Designing a nanobody against a Puccinia sorghi DUF4219 protein

The chosen site on this DUF4219 domain-containing protein from Puccinia sorghi poses a mixed chemical problem. Its helices and loops place greasy leucines beside charged lysines and polar groups, so a binder has to cover hydrocarbon without stranding a charge or a hydrogen-bonding partner. All structures and binding effects described here are predicted by computation, not measured.

Target sequence: MEKLDLIYLKLAIDSVPVLTQDNYSIWHTRILNYFDILKIKDYFLEGKGAISKDDSRNVRTILTAKIDASVHANVITHLNKDGALLIWKAIINFFASQHAN

Starting nanobody (VHH): QVQLQESGGGLVQAGGSLRLSCAASGNTDTIVTSGWYRQAPGKEREFVASIDRDDDTDYADSVKGRFTISRDNAKNTVYLQMNSLKPEDTAVYYCAVLANDVLDPLKVTIYWGQGTQVTVSS

Predicted structure:
């Protein structure tokens, strides 16, 4: 991991707000920028494939740190808490279902 | 789509044992995590145990050391071995799986079995 990559990664993480009911659009944009810096954006956009265990742990940690308690209670379960992609899908589906009726 | 069928429930004396089974059918290759929940009368459904594709397990504190979850991939079946049963373990036990959606790659779905009654008498 190069020093420039570490600097950009820290800036991306710091720019991600805590997800609430009111800020999904900006949170989503900033999380995708973080995925882009890690070069794993397509994995989350496509919802399939594989990423390294280190990347999975890092994403899982950031996703759980950057959602508020109310969102956490609605999306994180004992069945998905250990999977970065599972957590991502749960968040996306929760906010998509609010538009569906 | 995934269908789940539980079996193995019944009436047992305190200190006894039961083994629950959950057979999965349908699109079983989409299953990522399997688990057991339980619901006692008048209470919310609660987590009991889970197992993922790597055989990593998790347990509720109230059952640790007494219950063991395992999987037989050839049979698409998940088991819950329940030892040292207590009256407070009395509940309907539900098998649950978290599965990737076949059509929407950004969606996951939880599927539930119908439940099997476990009654532990003093």
């Amino acid at each position: 991991m190069e020093k420039l990559d570490l600097i950009y990664l820290k800036l991306a993480i710091d720019s991600v707000p805590v997800l609430t009911q009111d800020n999904y659009s900006i949170w989503h944009t900033r999380i995708l920028n973080y995925f882009d810096i890690l070069k794993i954006k397509d994995y989350f956009l496509e919802g399939k494939g594989a990423i390294s265990k280190d990347d999975s742990r890092n994403v899982r940690t950031i996703l759980t740190a950057k959602i508020d308690a109310s969102v956490h209670a609605n999306v994180i379960t004992h069945l998905n808490k250990d999977g970065a992609l599972l957590i991502w899908k749960a968040i996306i589906n929760f906010f998509a279902s609010q538009h569906a009726n | 789509q995934v269908q789940l069928q539980e079996s193995g429930g019944g009436l047992v004396q305190a200190g006894g044992s039961l083994r629950l089974s959950c057979a999965a059918s349908g699109n079983t290759d989409t299953i990522v995590t399997s688990g057991w929940y339980r619901q006692a009368p008048g209470k919310e459904r609660e987590f009991v145990a889970s197992i993922d594709r790597d055989d990593d397990t998790d347990y509720a504190d109230s059952v640790k050391g007494r219950f063991t979850i395992s999987r037989d991939n050839a049979k698409n079946t998940v088991y819950l071995q329940m030892n040292s049963l207590k009256p407070e373990d009395t509940a309907v036990y539900y098998c649950a799986v978290l599965a990737n959606d076949v059509l929407d790659p950004l969606k996951v779905t939880i599927y539930w079995g119908q439940g099997t009654q476990v009654t532990v008498s003093s």

Residues are numbered sequentially along each chain, not by an antibody scheme. In the starting model, the binder's T33, Y37, L98 and I110 gather around target L79, while its V32 and L98 meet target L86. Binder N100, P105 and V108 engage target K89. Binder F47 rests against target H78, and binder D58 forms a salt bridge with target K81.

Each mutant carries one substitution in the binder and is compared with the baseline, the best design up to that point.

Mutant 1. What does S34→L do in CDR1? Result: it ranks lower, and S34 stays. The serine only grazes target L79, and the leucine keeps no consistent contact with the target. The added hydrocarbon therefore buys no packing, although so faint an original contact hardly explains the decline.

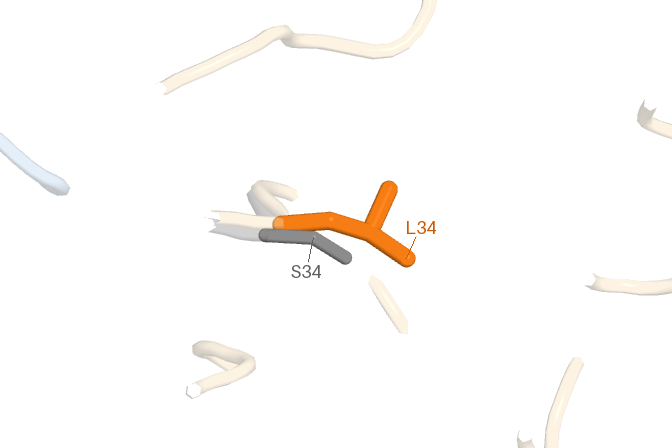
Close-up of S34→L, with the old side chain gray and the new one orange; target residues, blue in these views, are too distant to be drawn here. The close-ups each come from a single predicted structure, whose polar contacts are dashed; the discussion ignores those that don't recur across predictions.

Mutant 2. How does I110→T fare in CDR3? Result: the modelled interface improves, and T110 joins the baseline. The isoleucine lies against target L79, whereas the smaller threonine only brushes it. Reduced contact does not itself explain a gain, but a partly polar side chain may suit the rim of this hydrophobic patch.

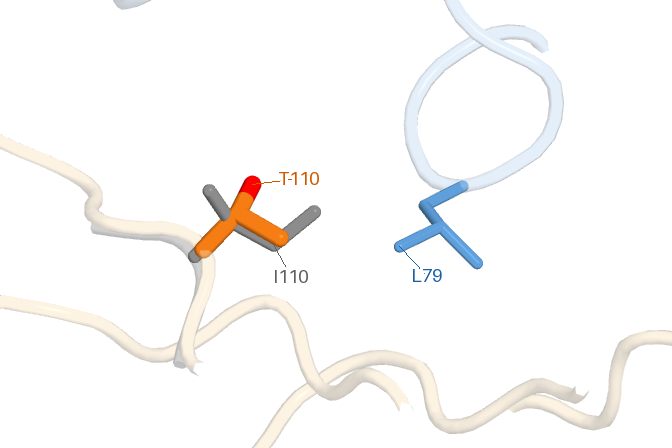
I110→T, shown with target L79.

Mutant 3. What follows from removing a CDR1 side chain with S34→G? Result: the substitution is predicted to be tolerated, with no clear gain, so serine is kept. Glycine has the same marginal contact with target L79, which suggests that the serine hydroxyl contributes little.

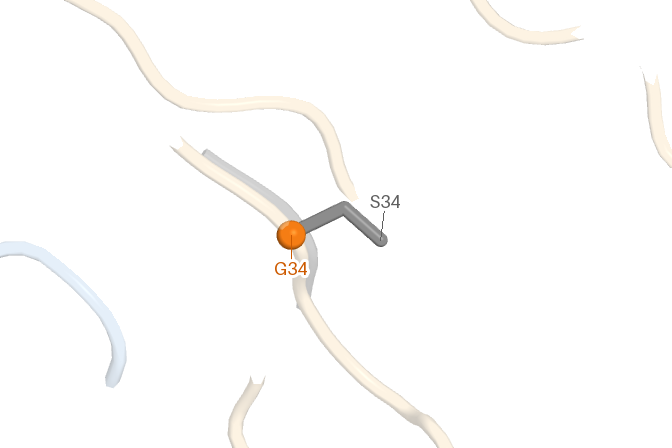
S34→G, with no target residue near enough to draw.

Mutant 4. What is the effect of V108→P in CDR3? Result: it is predicted to be severely damaging and is dropped. The valine rests against target K89, but the proline mutant cannot be placed reliably on the target. Proline restricts the backbone and removes its amide hydrogen, either of which could upset the loop.

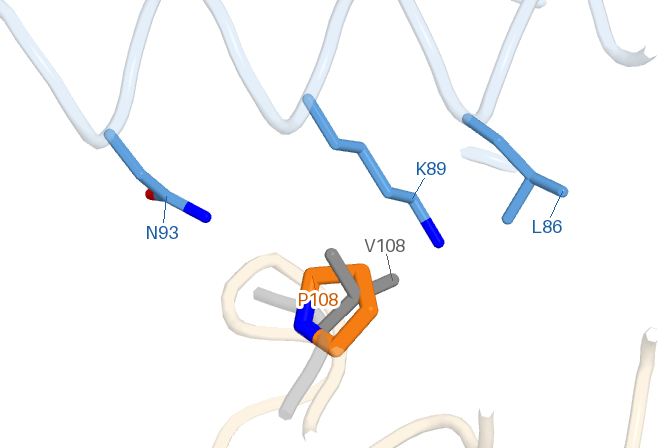
V108→P, shown with target L86, K89 and N93.

Mutant 5. How does the design respond to T33→D in CDR1? Result: it is far less likely to bind, by the model, and T33 remains. Threonine both touches target L79 and hydrogen-bonds to its backbone. With aspartate, no dependable binding arrangement emerges. A carboxylate is probably a poor substitute for a hydroxyl and methyl group beside a leucine.

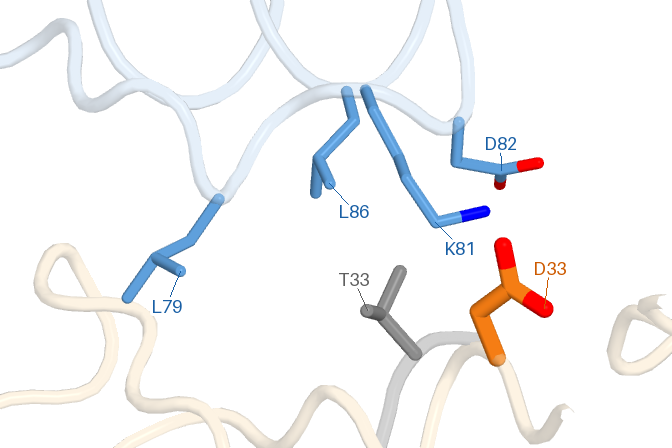
T33→D, shown with target L79, K81, D82 and L86.

Mutant 6. What happens when N100→Q lengthens a CDR3 side chain? Result: the mutant ranks far lower and is set aside. Asparagine hydrogen-bonds to target K89, while glutamine leaves the model unsure of how the proteins meet. Both carry an amide, so the extra methylene presumably puts that group in an unsuitable place.

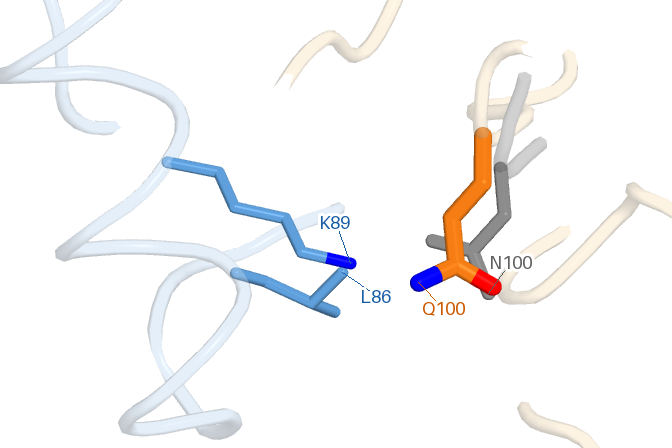
N100→Q, shown with target L86 and K89.

Mutant 7. Where does T33→I in CDR1 lead? Result: the modelled interface deteriorates sharply, so the baseline stands. Isoleucine still lies against target L79, but the hydrogen bond to that residue's backbone disappears and the binder shifts. Isoleucine is branched like threonine and lacks its hydroxyl, which suggests that this bond helps hold the binder in register.

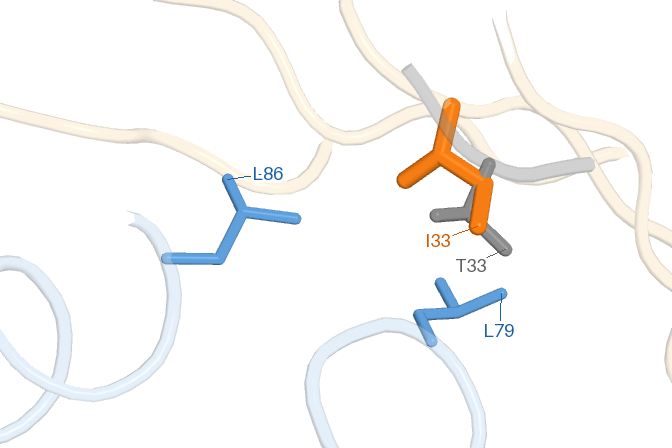
T33→I, shown with target L79 and L86.

Mutant 8. What comes of V108→I in CDR3? Result: it is expected to enhance affinity, and I108 joins T110 in the baseline. Isoleucine keeps the contact with target K89 and gains a hydrogen bond, involving backbone, with target N93. Binder P105 also comes to rest against target E46. An isoleucine side chain cannot hydrogen-bond, so the benefit may come from a subtle reseating of the loop.

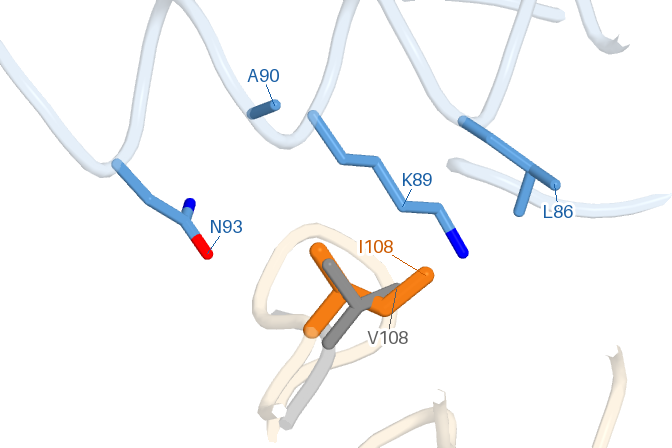
V108→I, shown with target L86, K89, A90 and N93.

Mutant 9. How does V32→L in CDR1 compare? Result: it ranks lower and is not retained. Leucine meets target L86 just as valine does, and binder I108 gains contact with target A90. These contacts do not account for the decline, but they show that an added hydrophobic contact need not make a better design.

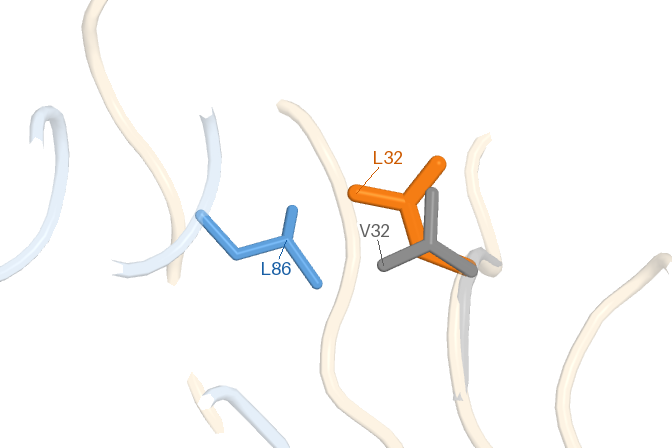
V32→L, shown with target L86.

Mutant 10. What does an aromatic ring do in CDR1, through T33→Y? Result: it is predicted to be very damaging, and threonine again stays. The model finds no trustworthy placement for the mutant. Tyrosine has a hydroxyl, but carries it at the far end of a bulky ring, probably too far out to reproduce threonine's bond to the backbone of target L79.

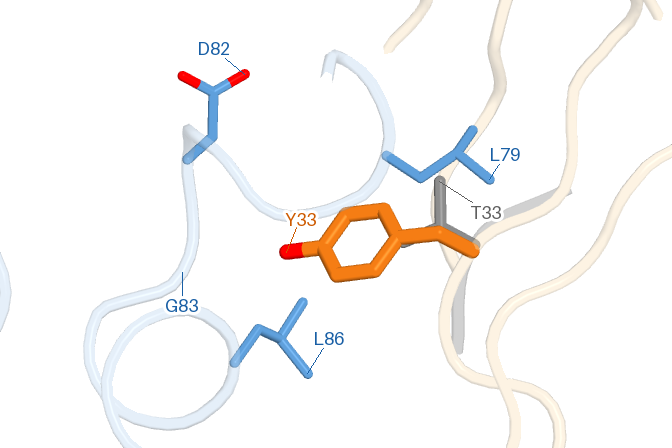
T33→Y, laid onto the earlier design's pose and shown with target L79, D82, G83 and L86.

Mutant 11. What happens when V32→E puts a charge in CDR1? Result: the substitution is predicted to be advantageous, and E32 enters the baseline alongside I108 and T110. Glutamate keeps the contact with target L86, while binder P105 loses its contact with target E46. No new salt bridge explains the gain. Glutamate may lay its methylenes against the leucine and leave its charged tip in water, an option that valine and leucine lack.

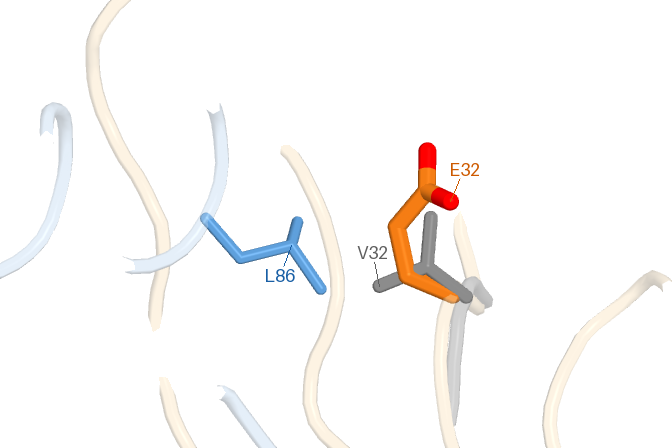
V32→E, shown with target L86.

Mutant 12. How does T109→K in CDR3 turn out? Result: the ranking is essentially unchanged, and T109 is kept. Neither side chain makes lasting contact with the target, so the added positive charge seems to have nothing there to attract or repel.

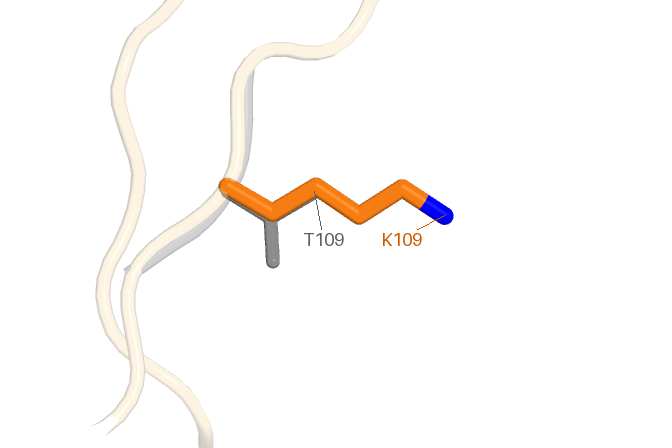
T109→K, with no target residue close enough to show.

Mutant 13. What follows when I108→A shortens a CDR3 side chain? Result: it is predicted to be tolerated, without displacing the baseline. Alanine only skims target L86 and K89, giving up the firmer K89 contact and the hydrogen bond with target N93. Meanwhile, binder K107 settles against N93, and binder D58 is no longer close to the like charge of target D82. These changes may offset the losses, so bulk at position 108 does not appear essential.

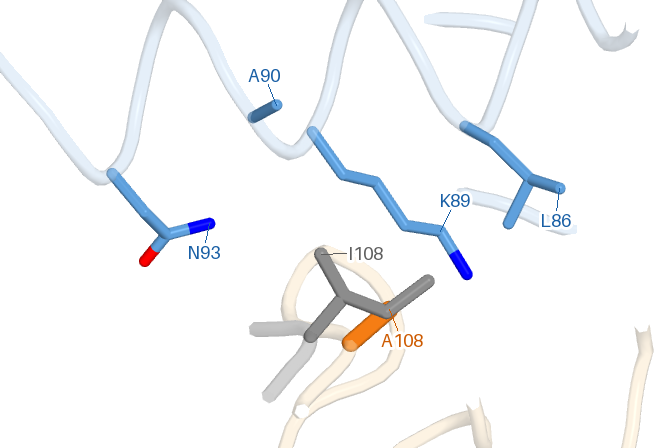
I108→A, shown with target L86, K89, A90 and N93.

Mutant 14. What is the consequence of L106→E in CDR3? Result: it is expected to reduce affinity, so L106 stays. In the baseline, this leucine nestles against target L45, G47 and I92 and makes a backbone hydrogen bond with target N93. Glutamate keeps the bond but loses the packing, probably because a charged group is ill suited to that nonpolar patch.

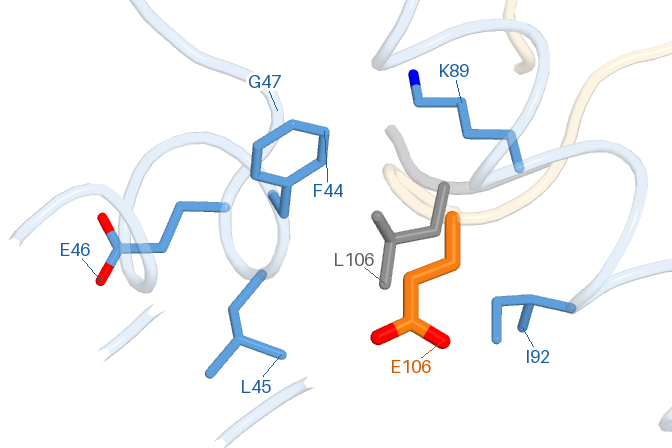
L106→E, shown with target F44, L45, E46, G47, K89 and I92.

Mutant 15. What does T30→S do in CDR1? Result: it ranks about level with the baseline and is not adopted. Neither residue engages the target consistently, which fits the small consequence of removing a methyl group here.

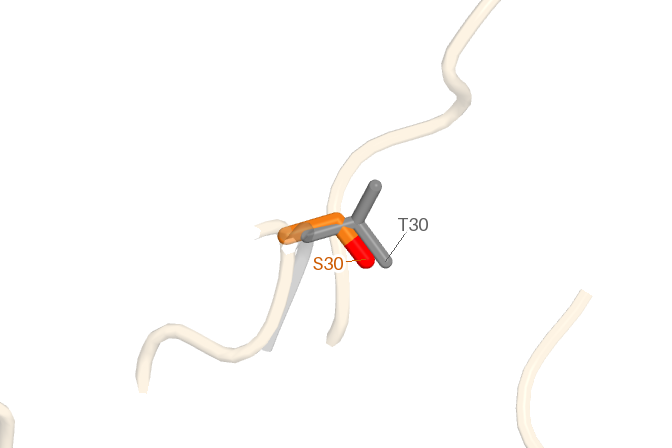
T30→S, with no target residue within drawing range.

Mutant 16. How does N100→D fare in CDR3? Result: the mutant is about as likely to bind, by the model, and N100 is retained. The hydrogen bond to target K89 becomes a salt bridge, whose attraction may be offset by the cost of taking water away from the charges. Aspartate matches asparagine in length and glutamine does not, so reach seems to matter more here than charge.

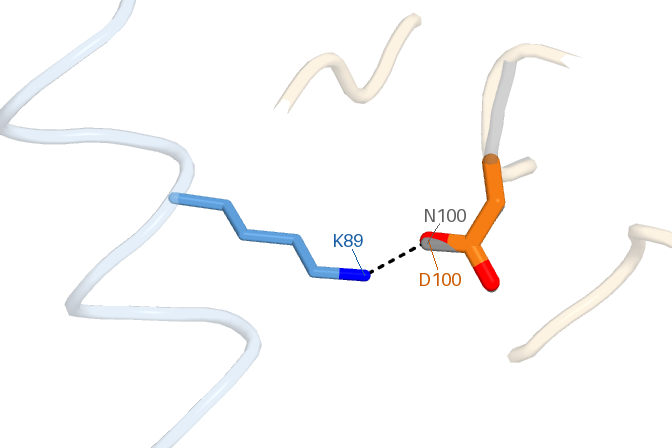
N100→D, shown with target K89.

Mutant 17. What is the effect of L106→V in CDR3? Result: the modelled interface deteriorates, and the baseline keeps its leucine. Valine preserves the backbone hydrogen bond with target N93 but loses the contacts with target L45, G47 and I92. Binder I108 also loses its bond with N93. Being nonpolar is apparently not enough, as valine seems too short to reach the patch.

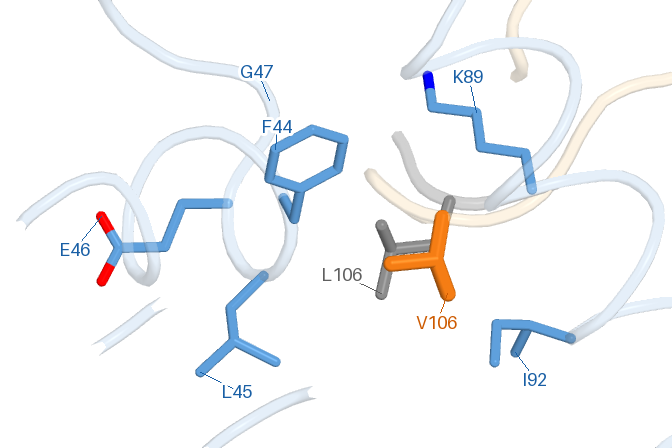
L106→V, shown with target F44, L45, E46, G47, K89 and I92.

Mutant 18. What comes of S34→Q in CDR1? Result: it is predicted to be neutral, so S34 stays. Glutamine, like serine, makes only glancing contact with target L79. Since both glycine and glutamine are tolerated, size alone is unlikely to explain the earlier leucine result.

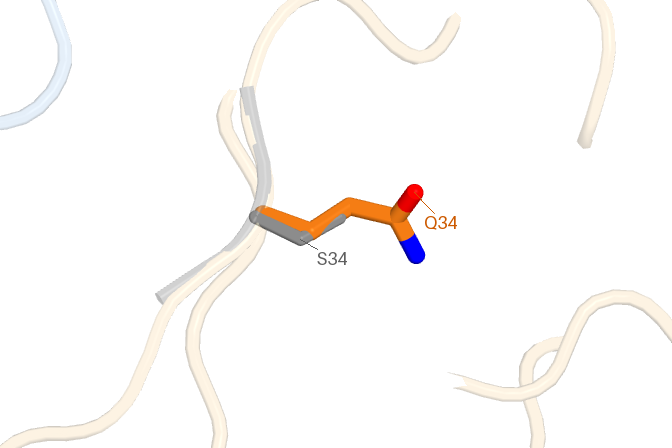
S34→Q, with no target residue near enough to appear.

The best design overall is mutant 11, which combines V32→E, V108→I and I110→T. It ranks far higher than the starting nanobody, and its interface is predicted with confidence.

Final sequence: QVQLQESGGGLVQAGGSLRLSCAASGNTDTIETSGWYRQAPGKEREFVASIDRDDDTDYADSVKGRFTISRDNAKNTVYLQMNSLKPEDTAVYYCAVLANDVLDPLKITTYWGQGTQVTVSS

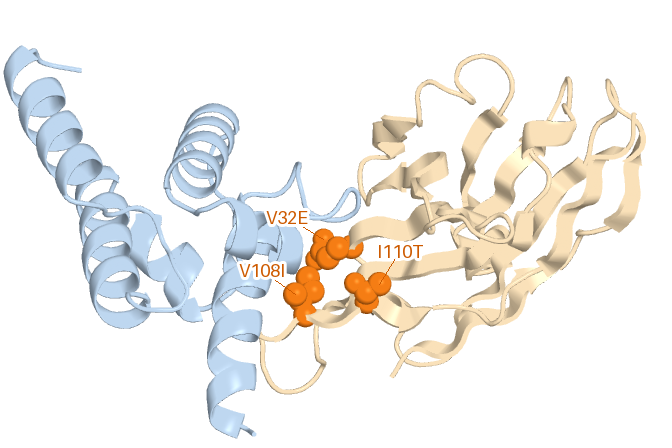
The whole final complex, with the target pale blue, the binder pale orange and the side chains that differ from the start as orange spheres.

What does this target want from a binder? The predictions favor a small hydroxyl-bearing residue at binder position 33, where threonine both touches target L79 and bonds to its backbone. They favor a short polar side chain at 100, asparagine or aspartate, facing target K89. At 106 they favor leucine, with the reach and nonpolar character to cover target L45, G47 and I92.

Around these anchors, the model prefers glutamate at 32 beside target L86 and threonine at 110 near target L79. At 108 it prefers isoleucine to valine, though alanine is tolerated. Binder Y37, F47, D58, L98 and P105 also carry the modelled interface, but are not varied, so their preferences remain unknown. Positions 30, 34 and 109 offer no predicted gain from the residues tried.

The predictions argue against replacing T33 with an acidic, purely aliphatic or aromatic residue, lengthening the side chain at 100, shortening or charging the one at 106, and putting proline at 108. They also disfavor leucine at 32 and 34: on this site, well-placed chemistry appears to count for more than extra hydrophobic bulk.